The binder, a 91-residue helical miniprotein, covered a surface made mostly of loops on a cupin domain protein from Sulfitobacter sp. THAF37, where exposed hydrophobic side chains lay among charged ones. All structures and binding changes here came from computational prediction, not measurement.

Target: MVRRGARRTIGSNMAGLVEELLSPDLTDDFEVVHSTFQPHSRITDSVIRPTQEVGYLVSGQLEVEIEGTTHLLTPGDSFRVRGEAFRWANPFDTPAVAIWVIAPPVY

Starting binder: GSAELIAIAENKNRIKRKNMLEEIKDKPEAKPALKKRAEKNLRRIERAIEMFKERLKKAKGEDRAVVLRNLDLNKLWKKLWKEDLKEIKAA

Modelled complex:
């Protein structure tokens, strides 16, 4: 069980991305992450991770680029990144919140 | 640019390593699972690095820049994850 106020941080607020672990401990073969993308934030360059990931947008809007193709996400949308080049941007005035399932955990 | 990605990777690893070591301290029975996962991740990253080296042989233009950046980033992750495994074993 993990209460909202007891989530572990798994990243610093670099590039405007705040990441919190929803998994109750670090022993699963996947991790579930709560991501907050601050307004007017982005990463400049795409990243390729050796993982399989699914994201679900809870609130706000988010631009994602997956293997060179840009998509605008709105609440309720889901997407997959499976070894593809990935980049994100929140050019909007409100935070974007997403839930990620990532396998394997990369810690 | 690349400096941004390197800084993010290093800071994120520092926080995650601290979390893993705290987990082992609080719950020693988690150590075998964390060790096994770190070992599996090292094998996975080594395979990824070899794949990027092969892609680099054929990459041109902007695609070459993307491949080089990610090869370097994966090599950094391998270095950091090797350090993680050493500390997990010692914990």

## Variant 1: positions 37 and 81

Arg37→Trp/Trp81→Phe replaced an arginine that hydrogen-bonded to the backbone of target Leu26 and Asp28, and a tryptophan resting on target Val106. The variant was predicted to fall far below the starting design. Both new rings touched target Tyr107, but the arginine's bonds were gone. That loss may have mattered, though neither swap was tested alone.

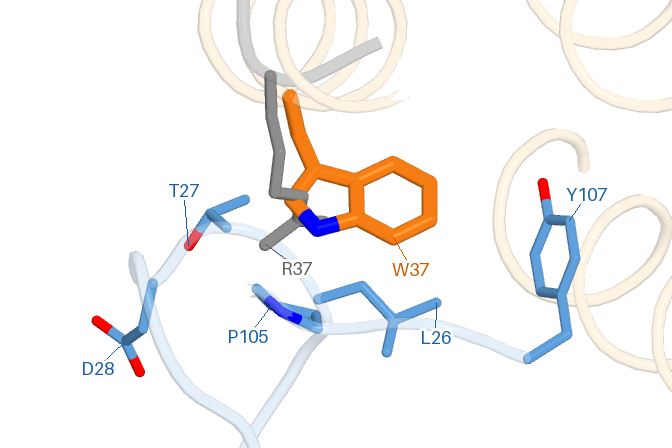
Arg37→Trp near target Leu26, Asp28, Pro105 and Tyr107, with the old side chain gray, the new one orange and target residues blue. Throughout, dashed lines are the polar contacts of just the one model drawn; the text goes by what most predictions agree on, which may be fewer bonds.

## Variant 2: position 4

Glu4→Gly removed a first-helix side chain at a position that hydrogen-bonded to target Thr44, including its backbone. The binder was expected to bind less tightly. Glycine made no steady contact, so a polar anchor was probably lost, and it may also have loosened the helix.

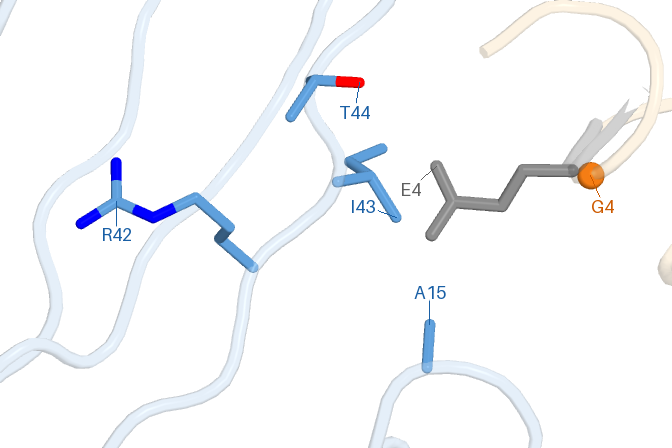
Glu4→Gly beside target Arg42, Ile43 and Thr44.

## Variant 3: position 5

Leu5→Tyr changed a residue lying against target Val47. The result was likely a poorer binder. Tyrosine found no lasting partner, suggesting that its larger, more polar ring suited this spot less well.

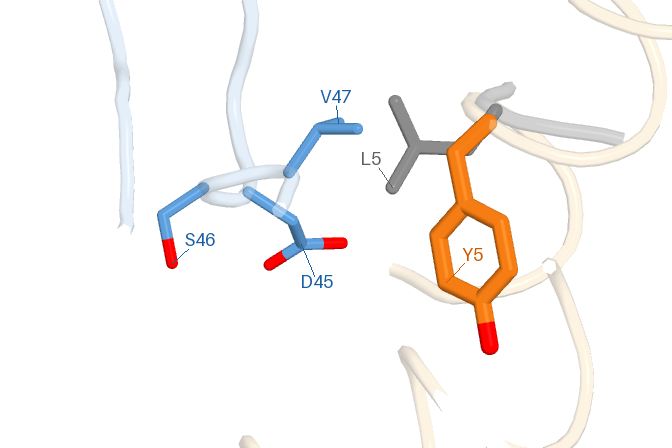
Leu5→Tyr near target Asp45, Ser46 and Val47.

## Variant 4: position 69

Arg69→Tyr replaced a third-helix residue that touched target Asp45 and hydrogen-bonded to both the backbone and side chain of target Ser46. I'd call it neutral for predicted binding. Tyrosine kept the Asp45 contact and the backbone bond, which apparently sufficed. The starting sequence remained the working design.

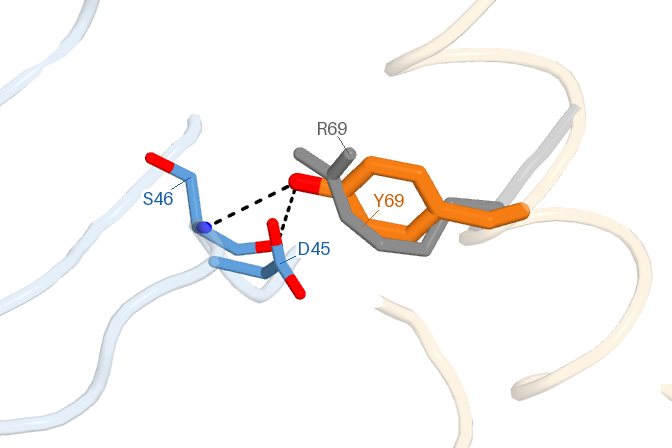
Arg69→Tyr beside target Asp45 and Ser46.

## Variant 5: position 34

Leu34→Ile altered a second-helix residue in contact with target Leu26. It was predicted to outperform the working design and was carried forward. Isoleucine still met Leu26, while binder Arg37 gained packing there and binder Lys12 reached target Ile10 and Tyr107. The different branching may have subtly reseated the helices, although other contacts were lost.

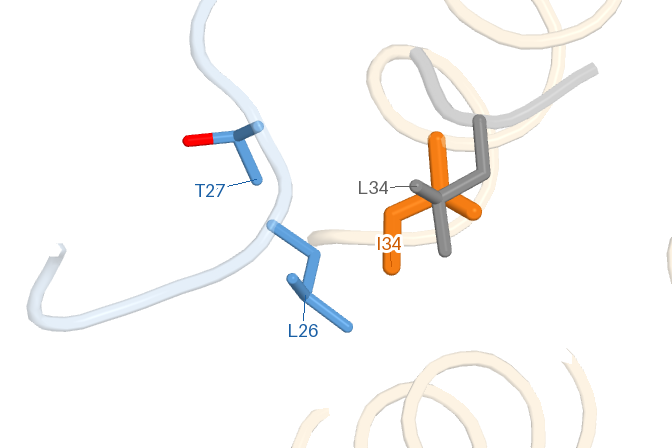
Leu34→Ile next to target Leu26 and Thr27.

## Variant 6: position 66

Val66→Leu lengthened a side chain that only grazed target Ile48. The binder was expected to bind about as tightly, and valine stayed. Leucine reached target Ser46, Ile48 and Ala85, but binder Arg69 lost a hydrogen bond to Ser46, perhaps cancelling the gain.

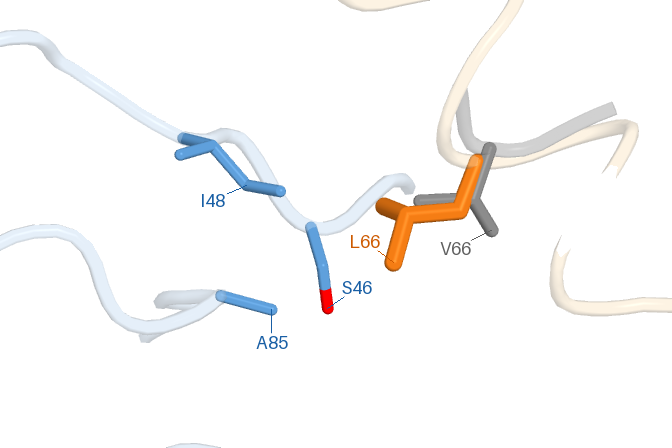
Val66→Leu among target Ser46, Ile48 and Ala85.

## Variant 7: position 16

Lys16→Ile replaced a lysine that formed a salt bridge with target Glu31, leaned on target Tyr107 and hydrogen-bonded to its backbone. This was likely a far poorer binder. Isoleucine touched target Ile10, Leu26 and Tyr107 but could make neither polar interaction. In this background, hydrophobic contact apparently could not compensate.

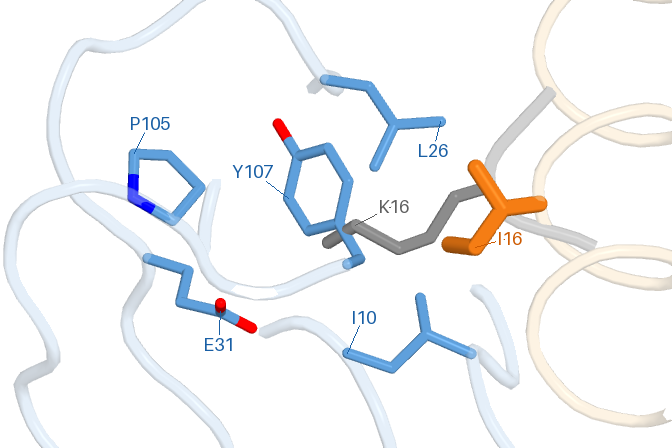
Lys16→Ile among target Ile10, Leu26, Glu31 and Tyr107.

## Variant 8: positions 16 and 19

Lys16→Ile/Asn19→Tyr paired that swap with one at an asparagine whose only contact was a hydrogen bond to the backbone of target Thr9. I'd rate the pair even with the working design for predicted binding, and it was not kept. Tyr19 preserved the bond and spread over target Arg8, Thr9, Ile10 and Leu21. Since Ile16 alone had fared so badly, this added packing seemed to offset the missing lysine.

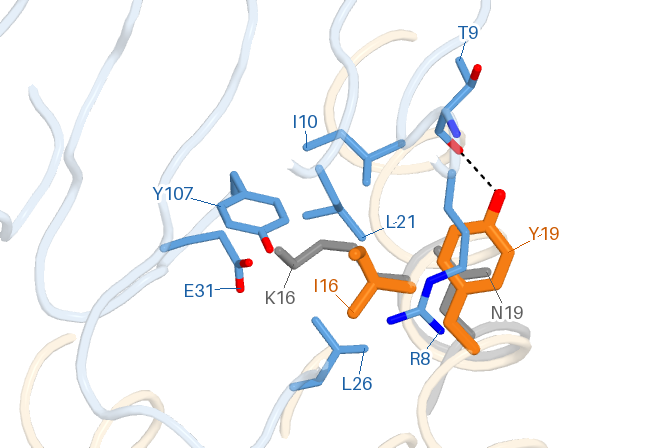
Lys16→Ile/Asn19→Tyr near target Arg8, Thr9, Ile10, Leu21 and Tyr107.

## Variant 9: position 11

Asn11→Thr changed a residue resting against target Met14. It was predicted to perform like the working design, so asparagine stayed. Threonine touched target Ser12 instead, seemingly trading one modest contact for another.

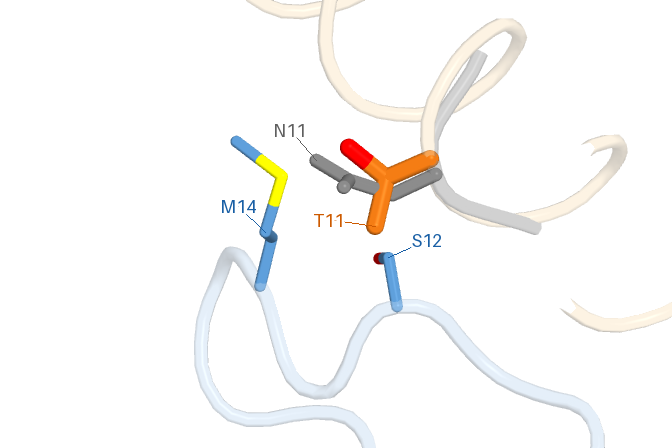
Asn11→Thr beside target Ser12 and Met14.

## Variant 10: positions 20 and 45

Met20→Glu/Ile45→Val altered two hydrophobic residues, which lay on target Leu26 and Val106 respectively. The binder was expected to bind far less tightly. Glu20 still touched Leu26, putting a charge against a greasy side chain, and the shorter Val45 lost steady contact with the target. Either could have been responsible.

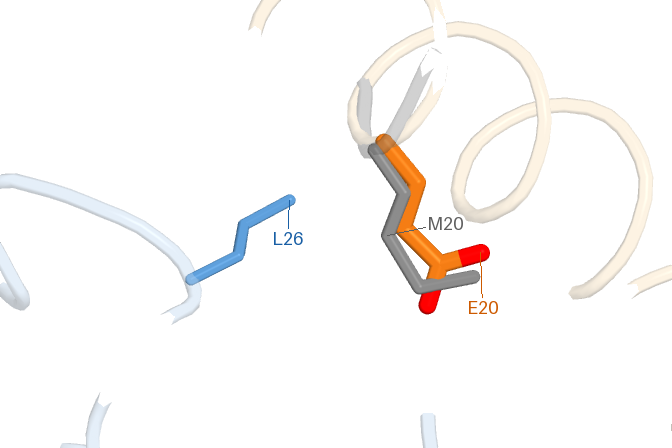
Met20→Glu against target Leu26.

## Variant 11: positions 19 and 44

Asn19→Tyr/Arg44→Ala changed the asparagine bonded to target Thr9, along with an arginine that touched target Pro50 and Pro104 and hydrogen-bonded to the Pro50 backbone. This was likely a better binder, and it became the working design. Tyr19 again kept the backbone bond while covering target Arg8, Thr9, Ile10 and Leu21, whereas Ala44 only brushed the target. Variant 8 made tyrosine the plausible contributor, but this pair did not separate the two effects.

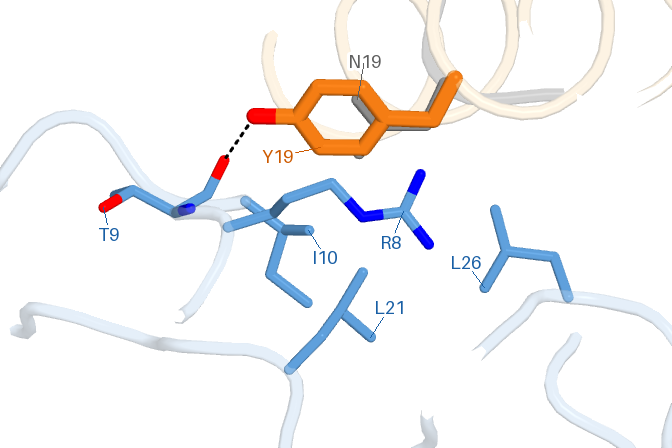
Asn19→Tyr over target Arg8, Thr9, Ile10 and Leu21.

## Variant 12: position 40

Lys40→Arg exchanged a residue that formed a salt bridge with target Asp29. I'd call it neutral in the predictions, and lysine stayed. Arginine made the same bridge, so either positive side chain appeared to serve.

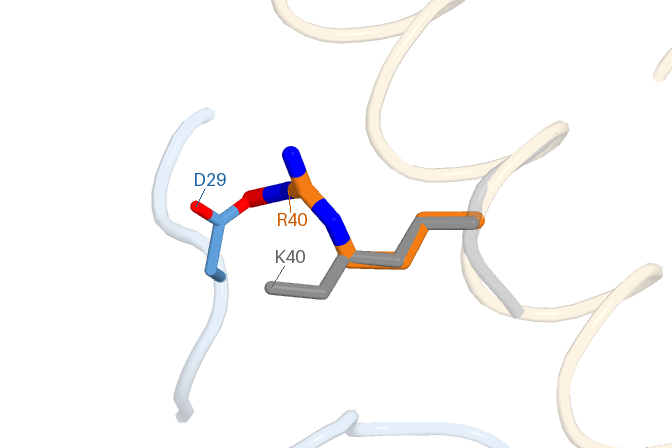
Lys40→Arg facing target Asp29.

## Variant 13: positions 40 and 66

Lys40→Arg/Val66→Leu combined the swaps at the lysine paired with target Asp29 and the valine skimming target Ile48. The variant was predicted to match the working design and was set aside. Arg40 held the bridge and Leu66 reached target Ile48 and Ala85, but two individually neutral swaps showed no joint benefit.

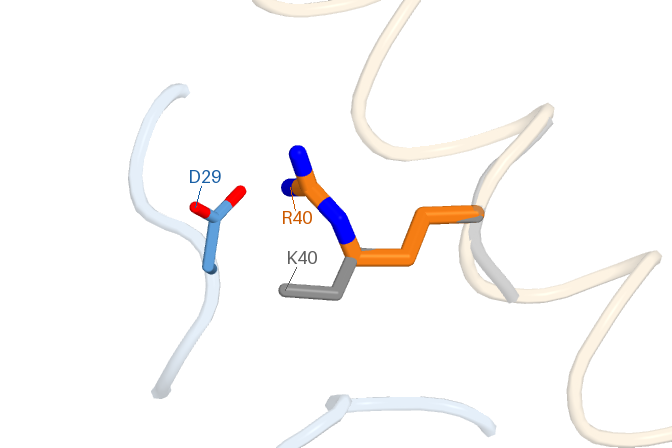
Lys40→Arg and its target partner, Asp29.

## Variant 14: positions 20 and 37

Met20→Ile/Arg37→Ile replaced the methionine on target Leu26 and an arginine that by then bonded to the Leu26 backbone and formed a salt bridge with target Glu31. The binder was expected to bind less tightly. Ile20 touched target Leu26 and Tyr107, while Ile37 kept packing on target Thr27, Asp28 and Pro105 but lost both polar links. As in variant 1, I suspected the missing arginine, though the second swap left that unproven.

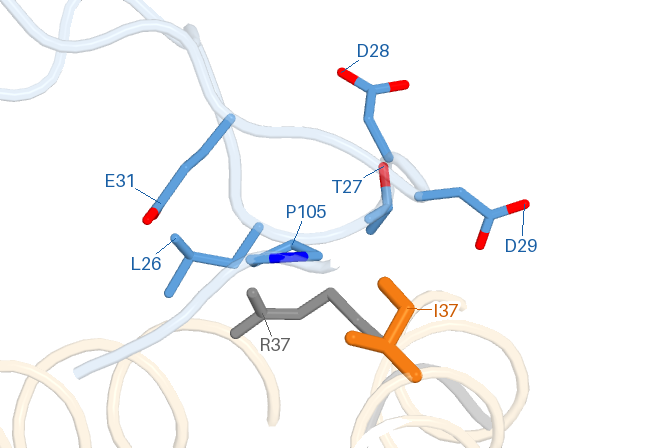
Arg37→Ile near target Leu26, Thr27, Asp28, Glu31 and Pro105.

## Variant 15: position 16

Lys16→Ile was tried again, with Tyr19 and Ala44 now present. The lysine had touched target Ile10 and Tyr107, paired with target Glu31 and bonded to the backbone of target Pro105. The variant was likely on par with the working design and was not adopted. Isoleucine retained only the packing, while binder Arg37 gained a hydrogen bond to Tyr107. Together with variant 8, this suggested that Tyr19, one helical turn away, made the lysine less critical.

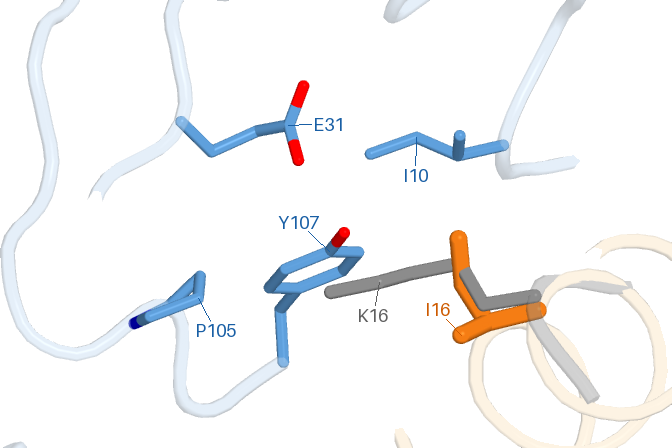
Lys16→Ile among target Ile10, Glu31, Pro105 and Tyr107.

## Variant 16: positions 16 and 66

Lys16→Ile/Val66→Leu changed the lysine bridging to target Glu31 and the valine at the edge of target Ile48. I'd call the pair neutral for modelled binding, and neither swap was kept. Ile16 met target Leu26 and Tyr107, and Leu66 met target Ile48 and Ala85. Extra hydrophobic contact at these positions again seemed to offer no net advantage.

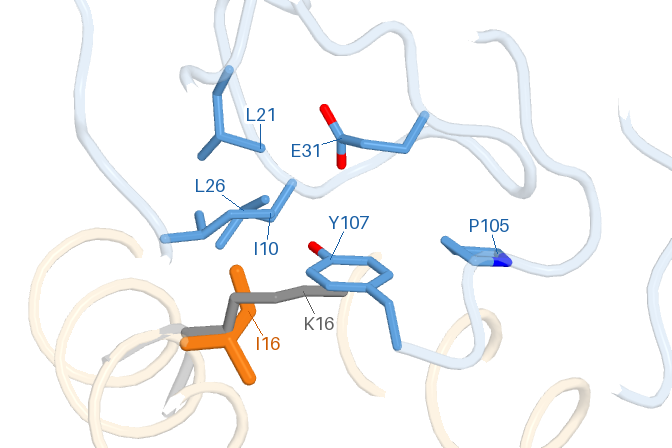
Lys16→Ile near target Ile10, Leu26, Glu31 and Tyr107.

## The resulting design

The best design was variant 11, carrying Asn19→Tyr/Leu34→Ile/Arg44→Ala. It was predicted to bind far better than the start, with a confidently modelled interface.

Final binder: GSAELIAIAENKNRIKRKYMLEEIKDKPEAKPAIKKRAEKNLRAIERAIEMFKERLKKAKGEDRAVVLRNLDLNKLWKKLWKEDLKEIKAA

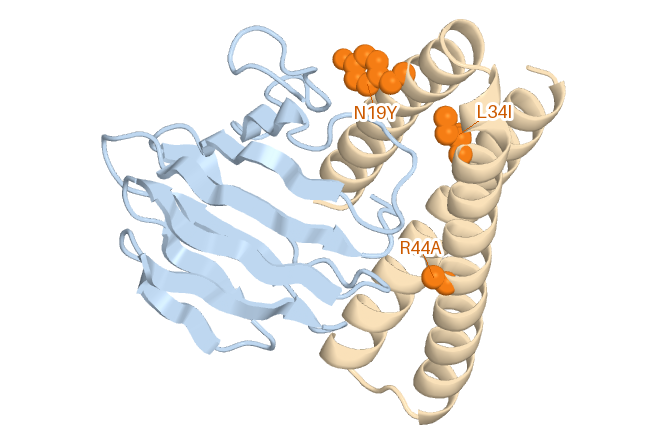
The whole final complex, with the target pale blue, the binder pale orange and the side chains that differ from the start as orange spheres.

## What this target wants

The predictions favored a binder that covered the target's exposed hydrophobic residues while keeping polar anchors on its loops. At binder position 19, that meant tyrosine, which combined broad packing around target Ile10 with a backbone hydrogen bond. Isoleucine was preferred to leucine at binder position 34, by target Leu26 and Thr27. Binder Met20 and Ile45 supplied hydrophobic contact with target Leu26 and Val106, and Arg37 tied down the Leu26 backbone and Glu31, although the evidence for these three came from paired swaps.

Binder Glu4, bonded to target Thr44, and Leu5 were worth keeping. Lys16, paired with target Glu31, could give way to isoleucine only in designs containing Tyr19. Binder position 40 accepted either lysine or arginine opposite target Asp29, positions 11, 66 and 69 tolerated the swaps tried, and position 44 did not need a long side chain alongside Tyr19.

The predictions argued against glycine at binder position 4 and tyrosine at 5. More tentatively, they disfavored a hydrophobic residue at 37, a negative charge at 20 and a shorter side chain at 45.